# Design review: a minibinder for a bacterial WYL domain-containing protein

The starting design is a 78-residue helical minibinder that rests its first two helices against a bacterial WYL domain-containing protein.

Target sequence: MLELIIDAINKRKEIIFTYSGLNRTAQPAAVGVSTAGNIVLRCFQTKGAHVTAGHEWDLCRVDQISNLSITENVFDDDPPNYRKGDRGMQKIFAEL

Starting design: MDPLLDAVTWIYQQIRKNPRHAYMREYFKRAALRWLRDNGYGREVARLEADGQFSEATFQRLFRIMEPIVDRYERQQQ

Folding the sequences together gives this model.
């Protein structure tokens, strides 16, 4: 799974996955090691019944993600307010 | 930069420090096999994947295959 997330970030492709019992469609922005030592995905959610304006960003533990797939939807623009150097990560494997 | 090899290298070192971390071992296996496949080691990957259970012996073989690759990559980052 980690390898697929890295690929999606490098190719700027939307992903679909299940997390906390919810189906998510998101733009993956960064994957790395959190300050707590977990491998985490920072992503901007673009679809889902639970997604509301101003609450699109999420930080997901990769070990709790299931059913991940890479879509054919390429995103050219960075997600809103994205910045390199995610301060929640002590090590970044891939970022936009 | 090679983000996948960078991730594999970091995880390799975590496994050396704590060999029984189940999540790190699964991440390593998937990422290292993908990197090897993409970087000209397809024959080695096929031999490793022939063990459908991916036994501890097969994991250690993968770990040993990656050792010189990780070592070279770390020197290049220095």
């Amino acid at each position: 799974m980690l390898e697929l997330i890295i690929d999606a970030i490098n190719k700027r492709k939307e992903i679909i996955f299940t997390y906390s019992g919810l189906n998510r469609t998101a733009q993956p922005a960064a994957v790395g090691v959190s300050t707590a030592g977990n491998i985490v995905l920072r992503c901007f959610q673009t679809k889902g019944a639970h997604v509301t304006a101003g609450h699109e960003w999420d930080l997901c533990r990769v070990d709790q993600i299931s059913n991940l797939s890479i879509t054919e939807n390429v995103f050219d623009d960075d997600p809103p307010n994205y910045r390199k150097g995610d301060r929640g990560m002590q090590k970044i494997f891939a970022e936009l | 930069m090679d983000p996948l090899l960078d991730a594999v290298t970091w995880i390799y070192q975590q496994i050396r420090k704590n060999p029984r971390h189940a999540y790190m071992r699964e991440y390593f296996k998937r990422a290292a096999l993908r990197w090897l496949r993409d970087n000209g080691y397809g024959r080695e990957v096929a031999r490793l994947e022939a063990d459908g259970q991916f036994s501890e012996a097969t994991f250690q073989r993968l770990f040993r295959i990656m050792e010189p690759i990780v070592d070279r990559y770390e020197r290049q980052q220095q």

On binder helix 1, Ala7 and Trp10 meet a stretch of target strand around Phe93. On helix 2, Tyr23, Met24 and Tyr27 cover target Leu2, Ile39, Val62 and Asp63, while Arg30 and Arg34 form salt bridges with target Glu3 and Asp7, respectively.

All structures here are computer models, and the binding effects are predicted from them rather than measured. Each step is compared with the reference, the best design up to that point.

## 1. Tyr27Leu

With Tyr27Leu introduced, predicted affinity rises sharply. The tyrosine spans target Leu2, Ile39, Val62 and Asp63 and hydrogen-bonds to the Asp63 backbone. Leucine keeps only the Leu2 contact, while binder Tyr23 gains hydrogen bonds to the backbone of target Val62 and Asp63. A smaller hydrophobic side chain may let helix 2 settle more comfortably. This variant becomes the reference.

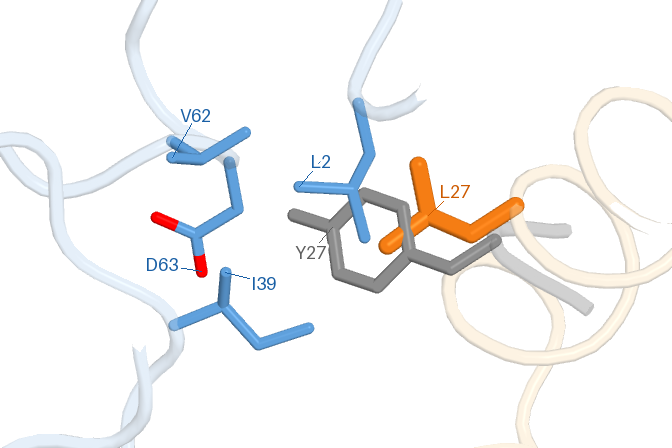
Tyr27Leu, with the old side chain in gray, the new in orange, and target Leu2, Ile39, Val62 and Asp63 in blue. Here and below, any dashes link polar atoms that lie close in one sampled model; the text counts only contacts that most of the models share.

## 2. Asp6Ser, Ala7Ser and Tyr23Trp

This variant is predicted to bind worse, so the reference stays. Binder position 6 loses its salt bridge to target Lys91, and Ser7 sets a polar group against target Phe93. Binder Trp23 exchanges the backbone hydrogen bonds for contact with target Ile39, Val62 and Asp63. Any of these could be responsible.

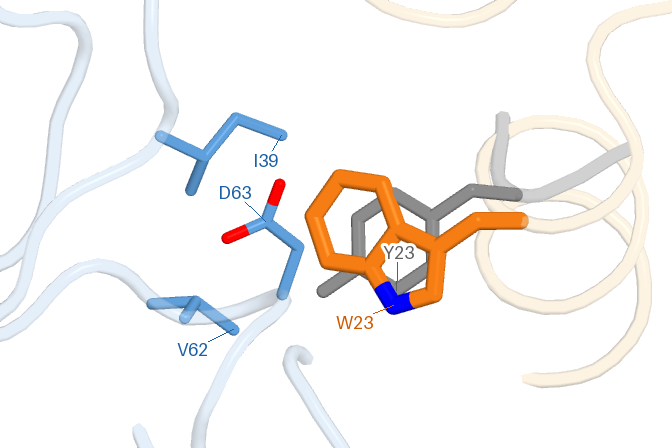
Tyr23Trp beside target Ile39, Val62 and Asp63.

## 3. Leu27Trp and Arg30Asn

The pair shows poorer predicted binding and is dropped. Tryptophan leaves target Leu2 for Ile39, Val62 and Asp63, and asparagine gives up the salt bridge to target Glu3. Binder Tyr23 also loses its hydrogen bonds, consistent with a bulky ring at position 27 disturbing its neighbours.

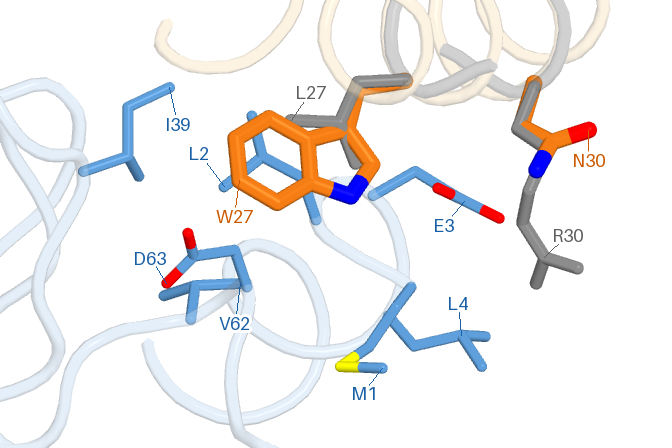
Leu27Trp and Arg30Asn with target Leu2, Glu3, Ile39, Val62 and Asp63.

## 4. Arg30Tyr

With Arg30Tyr introduced, computed affinity holds about steady, and the reference keeps arginine. Tyrosine only grazes target Met1 and Glu3, so the lost salt bridge to Glu3 appears to contribute little.

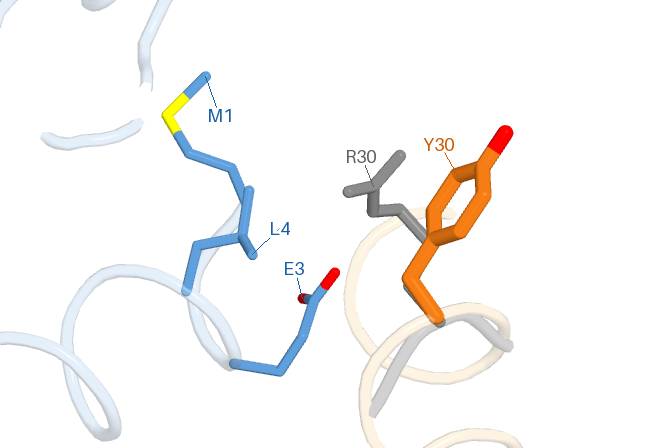
Arg30Tyr near target Met1 and Glu3.

## 5. Leu4Ile and Ala7Phe

Here the prediction is much weaker binding, and neither change is kept. In the reference, binder Leu4 lies against target Glu3 and binder Ala7 against target Phe93. The variant cannot be placed reliably, so crowding by the new ring is only a possible explanation.

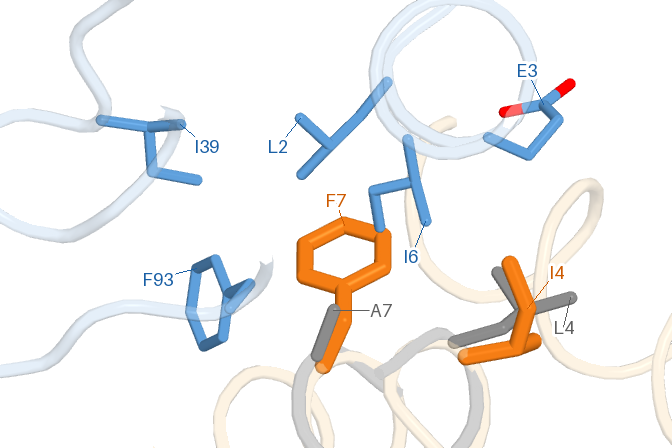
Leu4Ile and Ala7Phe with target Leu2, Glu3, Ile6 and Phe93.

## 6. Tyr23Phe and Tyr41Gly

This variant shows better predicted binding and becomes the reference. Without its hydroxyl, the ring at binder position 23 loses its hydrogen bonds but rests against target Val62 as well as Asp63. Nonpolar packing may suit this spot. Binder position 41, on helix 3, makes no lasting target contact either way, though its effect is not tested separately.

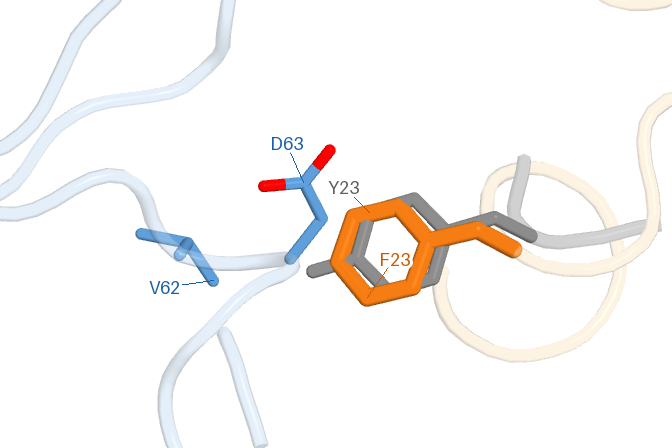
Tyr23Phe beside target Val62 and Asp63.

## 7. Ile11Leu, Met24Tyr and Gly41Tyr

With these changes introduced, modelled affinity rises, and all three carry forward, restoring binder Tyr41. Tyr24 keeps the methionine's contact with target Ile39, while Leu11 touches that residue more lightly than isoleucine does. Binder Ala7 now also reaches target Leu2. The helices may be seated better, but no single change can take the credit.

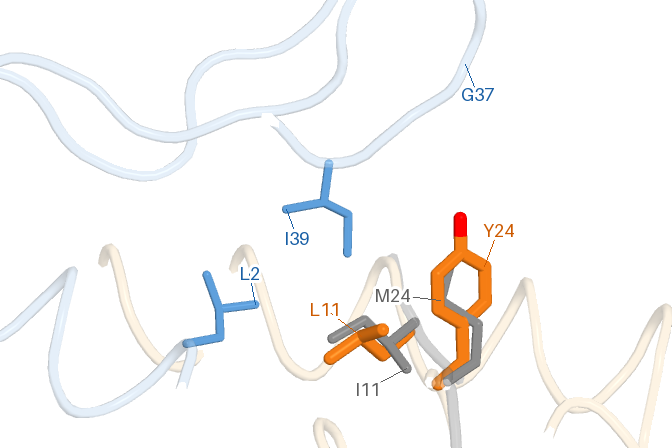
Ile11Leu and Met24Tyr with target Leu2, Gly37 and Ile39.

## 8. Ala7Ile

The Ala7Ile variant is expected to bind far worse and is set aside. Isoleucine keeps the alanine's contacts with target Leu2 and Phe93 and adds Ile6, while binder Pro3 moves from target Ala94 to Ile6. The added contact brings no net benefit, perhaps because the branched side chain displaces helix 1 from a close fit.

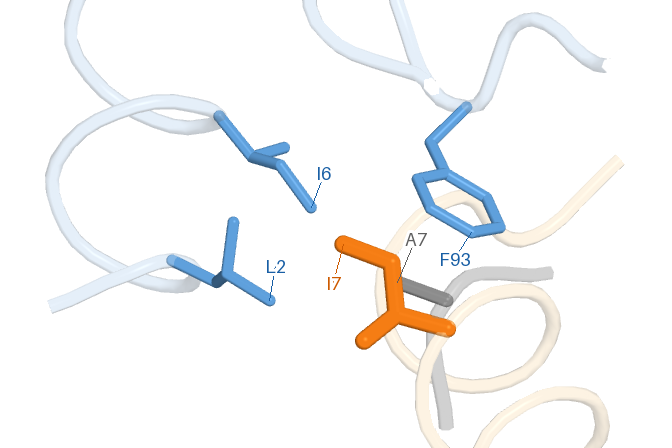
Ala7Ile among target Leu2, Ile6 and Phe93.

## 9. Asp6Val, Leu27Asp and Arg30Tyr

This combination shows much poorer predicted binding and is not kept. Binder Val6 gains firmer contact with target Phe93, and Tyr30 only skims target Glu3. Binder Asp27 puts a charge against hydrophobic target Leu2, a plausible cost because a carboxylate must shed water to sit there.

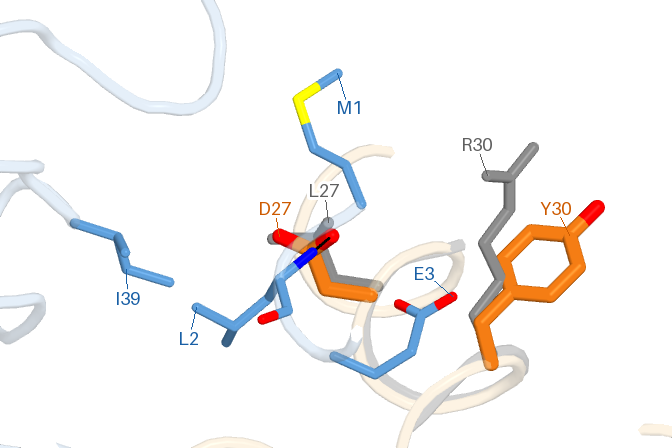
Leu27Asp and Arg30Tyr near target Met1, Leu2, Glu3 and Ile39.

## 10. Leu4Trp and Ala7Val

With both changes introduced, predicted affinity falls steeply, and the reference stands. They enlarge helix 1 where it faces target Glu3, Leu2 and Phe93. No dependable pose emerges, though the result fits limited room at binder position 7.

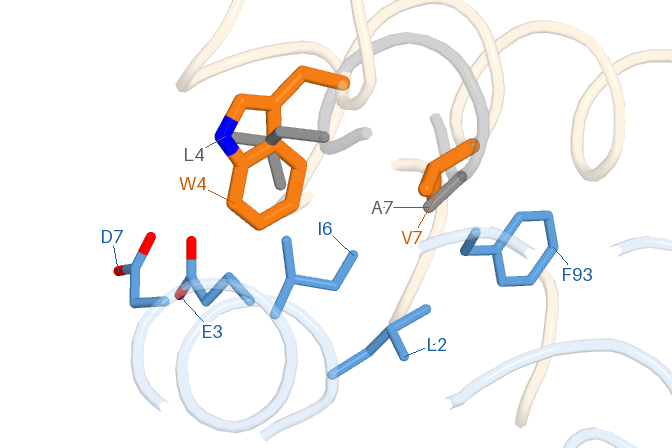
Leu4Trp and Ala7Val with target Leu2, Glu3, Asp7 and Phe93.

## 11. Phe23Val, Leu27Thr and Ala31Leu

The prediction for this variant is far weaker binding, so it is dropped. The binder shifts, with Leu31 pressing on target Leu2, Glu3 and Ile6 where alanine hardly reaches Glu3. Binder Val23 loses target Val62 and Asp63, and Thr27 only brushes target Leu2. The new contacts apparently cannot replace the old ones.

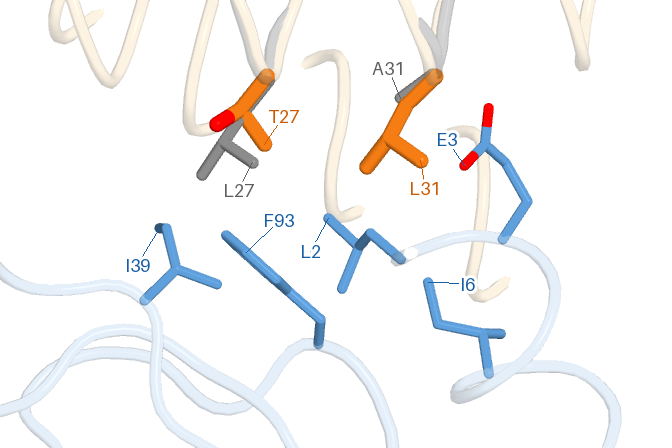
Leu27Thr and Ala31Leu near target Leu2, Glu3 and Ile6, with the old binder laid onto the new pose.

## 12. Ala7Leu and Ala31Val

This pair shows much poorer computed binding and is discarded. Both alanines grow, one facing target Leu2 and Phe93 and the other near target Glu3. The variant's placement is uncertain, so crowding remains an inference.

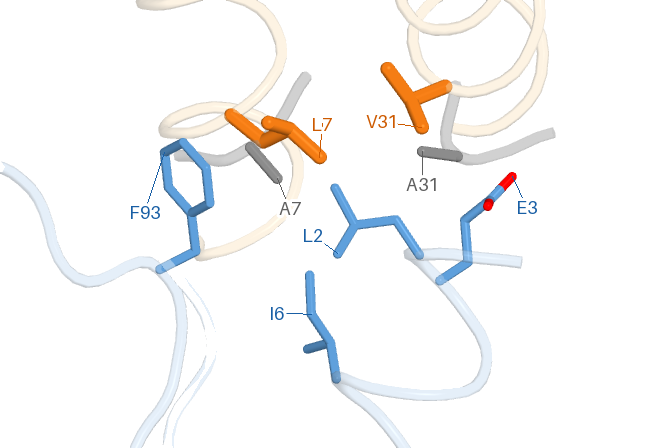
Ala7Leu and Ala31Val with target Leu2, Glu3, Ile6 and Phe93.

## 13. Pro3Ile and Phe23Leu

With these changes introduced, modelled affinity drops sharply, and neither is kept. Binder Ile3 retains the proline's contact with target Ala94, but Leu23 loses target Val62 and holds only Asp63. Binder Ala7 and Leu27 also come away from target Leu2, suggesting a wider loosening that either change could cause.

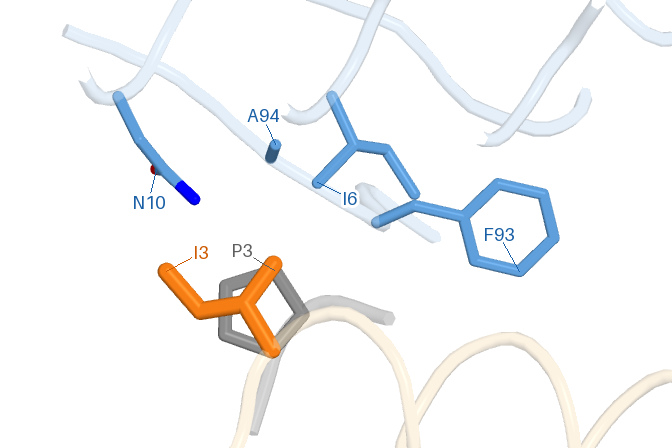
Pro3Ile near target Ile6, Asn10, Phe93 and Ala94.

## 14. Ala7Val and Leu27Asp

This variant is predicted to bind far worse, leaving the reference in place. Binder Val7 adds contact with target Ile6 while binder Pro3 loses target Ala94, echoing step 8. Binder Asp27 hydrogen-bonds to the backbone of target Met1 and Leu2 but sits near the like-charged Glu3. Crowding and repulsion may both contribute.

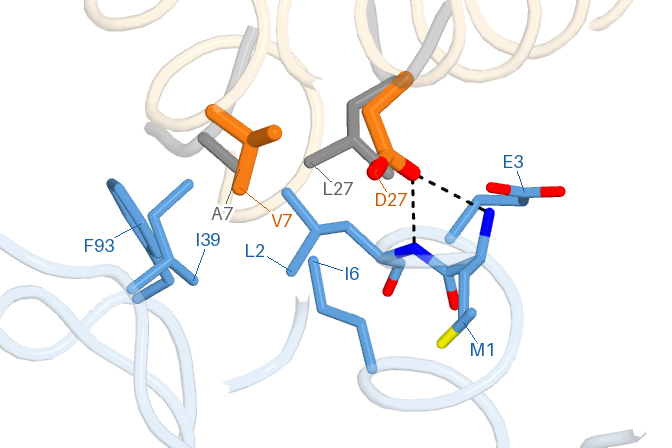
Ala7Val and Leu27Asp with target Met1, Leu2, Glu3, Ile6 and Phe93.

## 15. Ala7Thr and Arg34Glu

The variant shows far poorer predicted binding and is not carried forward. There is no reliable pose to interpret. Threonine adds bulk and polarity opposite target Leu2 and Phe93, while glutamate would replace the salt bridge to target Asp7 with repulsion.

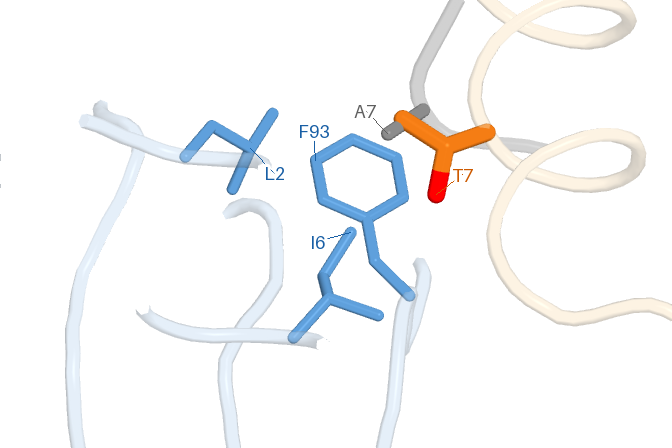
Ala7Thr with target Leu2, Ile6 and Phe93.

## 16. Pro3Arg, Ala7Leu and Phe23Ile

With all three introduced, expected affinity falls heavily, and the reference stays. The original residues meet target Ala94, the Leu2 and Phe93 patch, and Val62 and Asp63, respectively. The variant finds no convincing placement, so contacts cannot explain the loss, although binder position 7 is again enlarged.

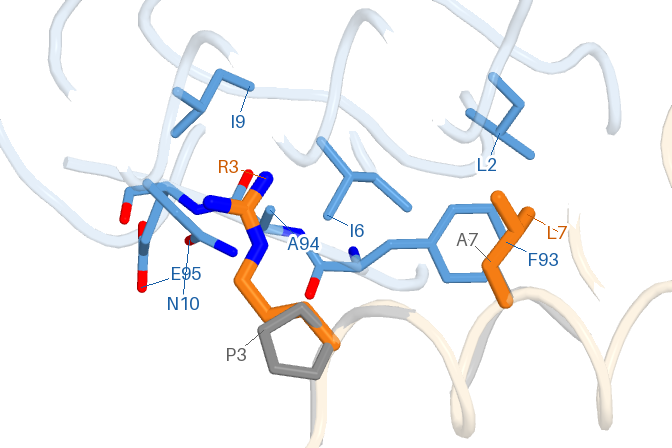
Pro3Arg and Ala7Leu near target Leu2, Ile6, Phe93 and Ala94, with the variant laid onto the reference pose.

## 17. Pro3Ser, Leu11Arg and Leu27Gln

This variant is computed to bind much worse and is dropped. Its pose is uncertain, but all three changes put polar or charged groups where the reference faces nonpolar target Ala94, Ile39 and Leu2, a plausible mismatch.

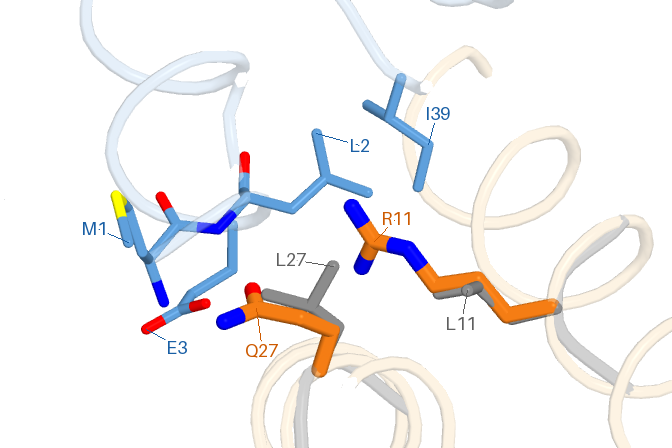
Leu11Arg and Leu27Gln near target Leu2, Glu3 and Ile39, with the variant laid onto the reference pose.

## 18. Pro3Gln and Gln13Arg

This pair shows essentially unchanged predicted binding, so the reference stays. Binder Gln3 keeps contact with target Ala94 and adds a hydrogen bond to target Asn10, perhaps offset by binder Ala7 losing target Leu2. Binder position 13 has no persistent target contact with either side chain.

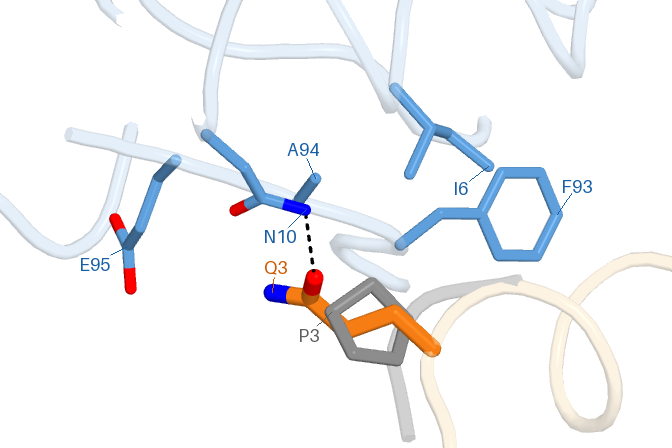
Pro3Gln beside target Ile6, Asn10 and Ala94.

## 19. Leu4Ile and Leu27His

With these changes introduced, predicted affinity falls a long way, and neither is kept. Binder Ile4 leaves target Glu3 and only grazes Ile6 and Asp7, while binder His27 sets a polar ring against target Leu2 and Ile39. Helix 1 also loses contacts with target Ala94, Leu2 and Ile39, suggesting a poorer overall fit.

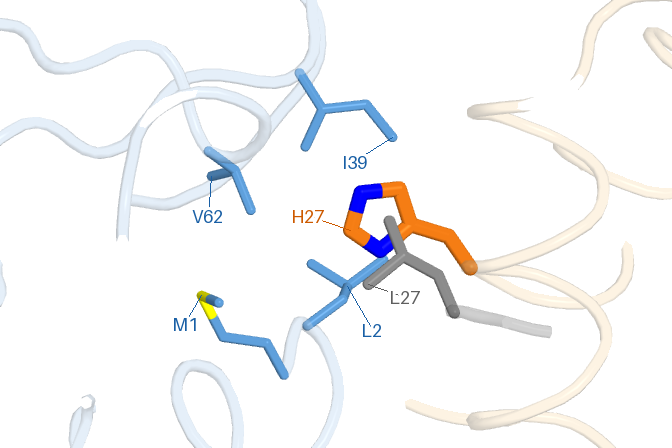
Leu27His with target Met1, Leu2, Ile39 and Val62.

## The best design and what the target wants

The step 7 variant ranks highest, with far better predicted binding than the start and a confidently modelled interface. It carries Ile11Leu, Tyr23Phe, Met24Tyr and Tyr27Leu.

Final design: MDPLLDAVTWLYQQIRKNPRHAFYRELFKRAALRWLRDNGYGREVARLEADGQFSEATFQRLFRIMEPIVDRYERQQQ

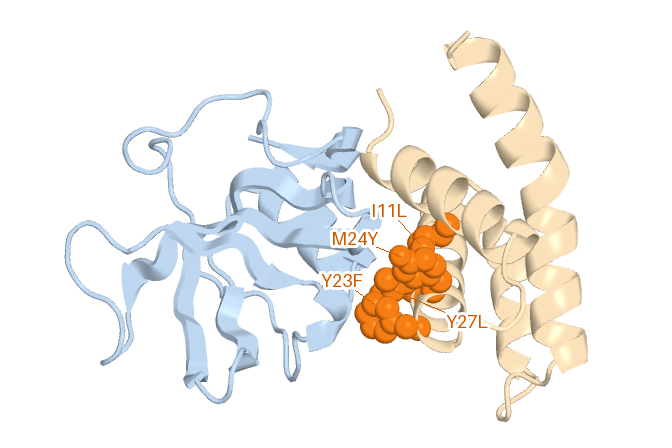
The whole final complex, with the target in pale blue, the binder in pale orange and side chains that differ from the start as orange spheres.

The predictions favor a closely fitted hydrophobic face over target Leu2, Ile39, Val62 and Phe93. The clearest preferences, each supported by a single change, are alanine at binder position 7, against target Leu2 and Phe93, and leucine at position 27, against target Leu2. They also favor binder Phe23 over target Val62 and Asp63, and binder Tyr24 and Leu11 near target Ile39, though only combined changes support these. Binder Trp10 spans target Val33, Ile39, Lys91 and Phe93 but is never varied.

Among the polar contacts, binder Arg34 pairs with target Asp7 and seems worth keeping, although it is not tested alone. Binder position 30 tolerates tyrosine, and positions 3 and 13 together accept glutamine and arginine. Above all, the predictions argue against anything larger than alanine at position 7. They also disfavor aromatic, polar or charged residues at position 27 and, less directly, aliphatic replacements for the ring at position 23.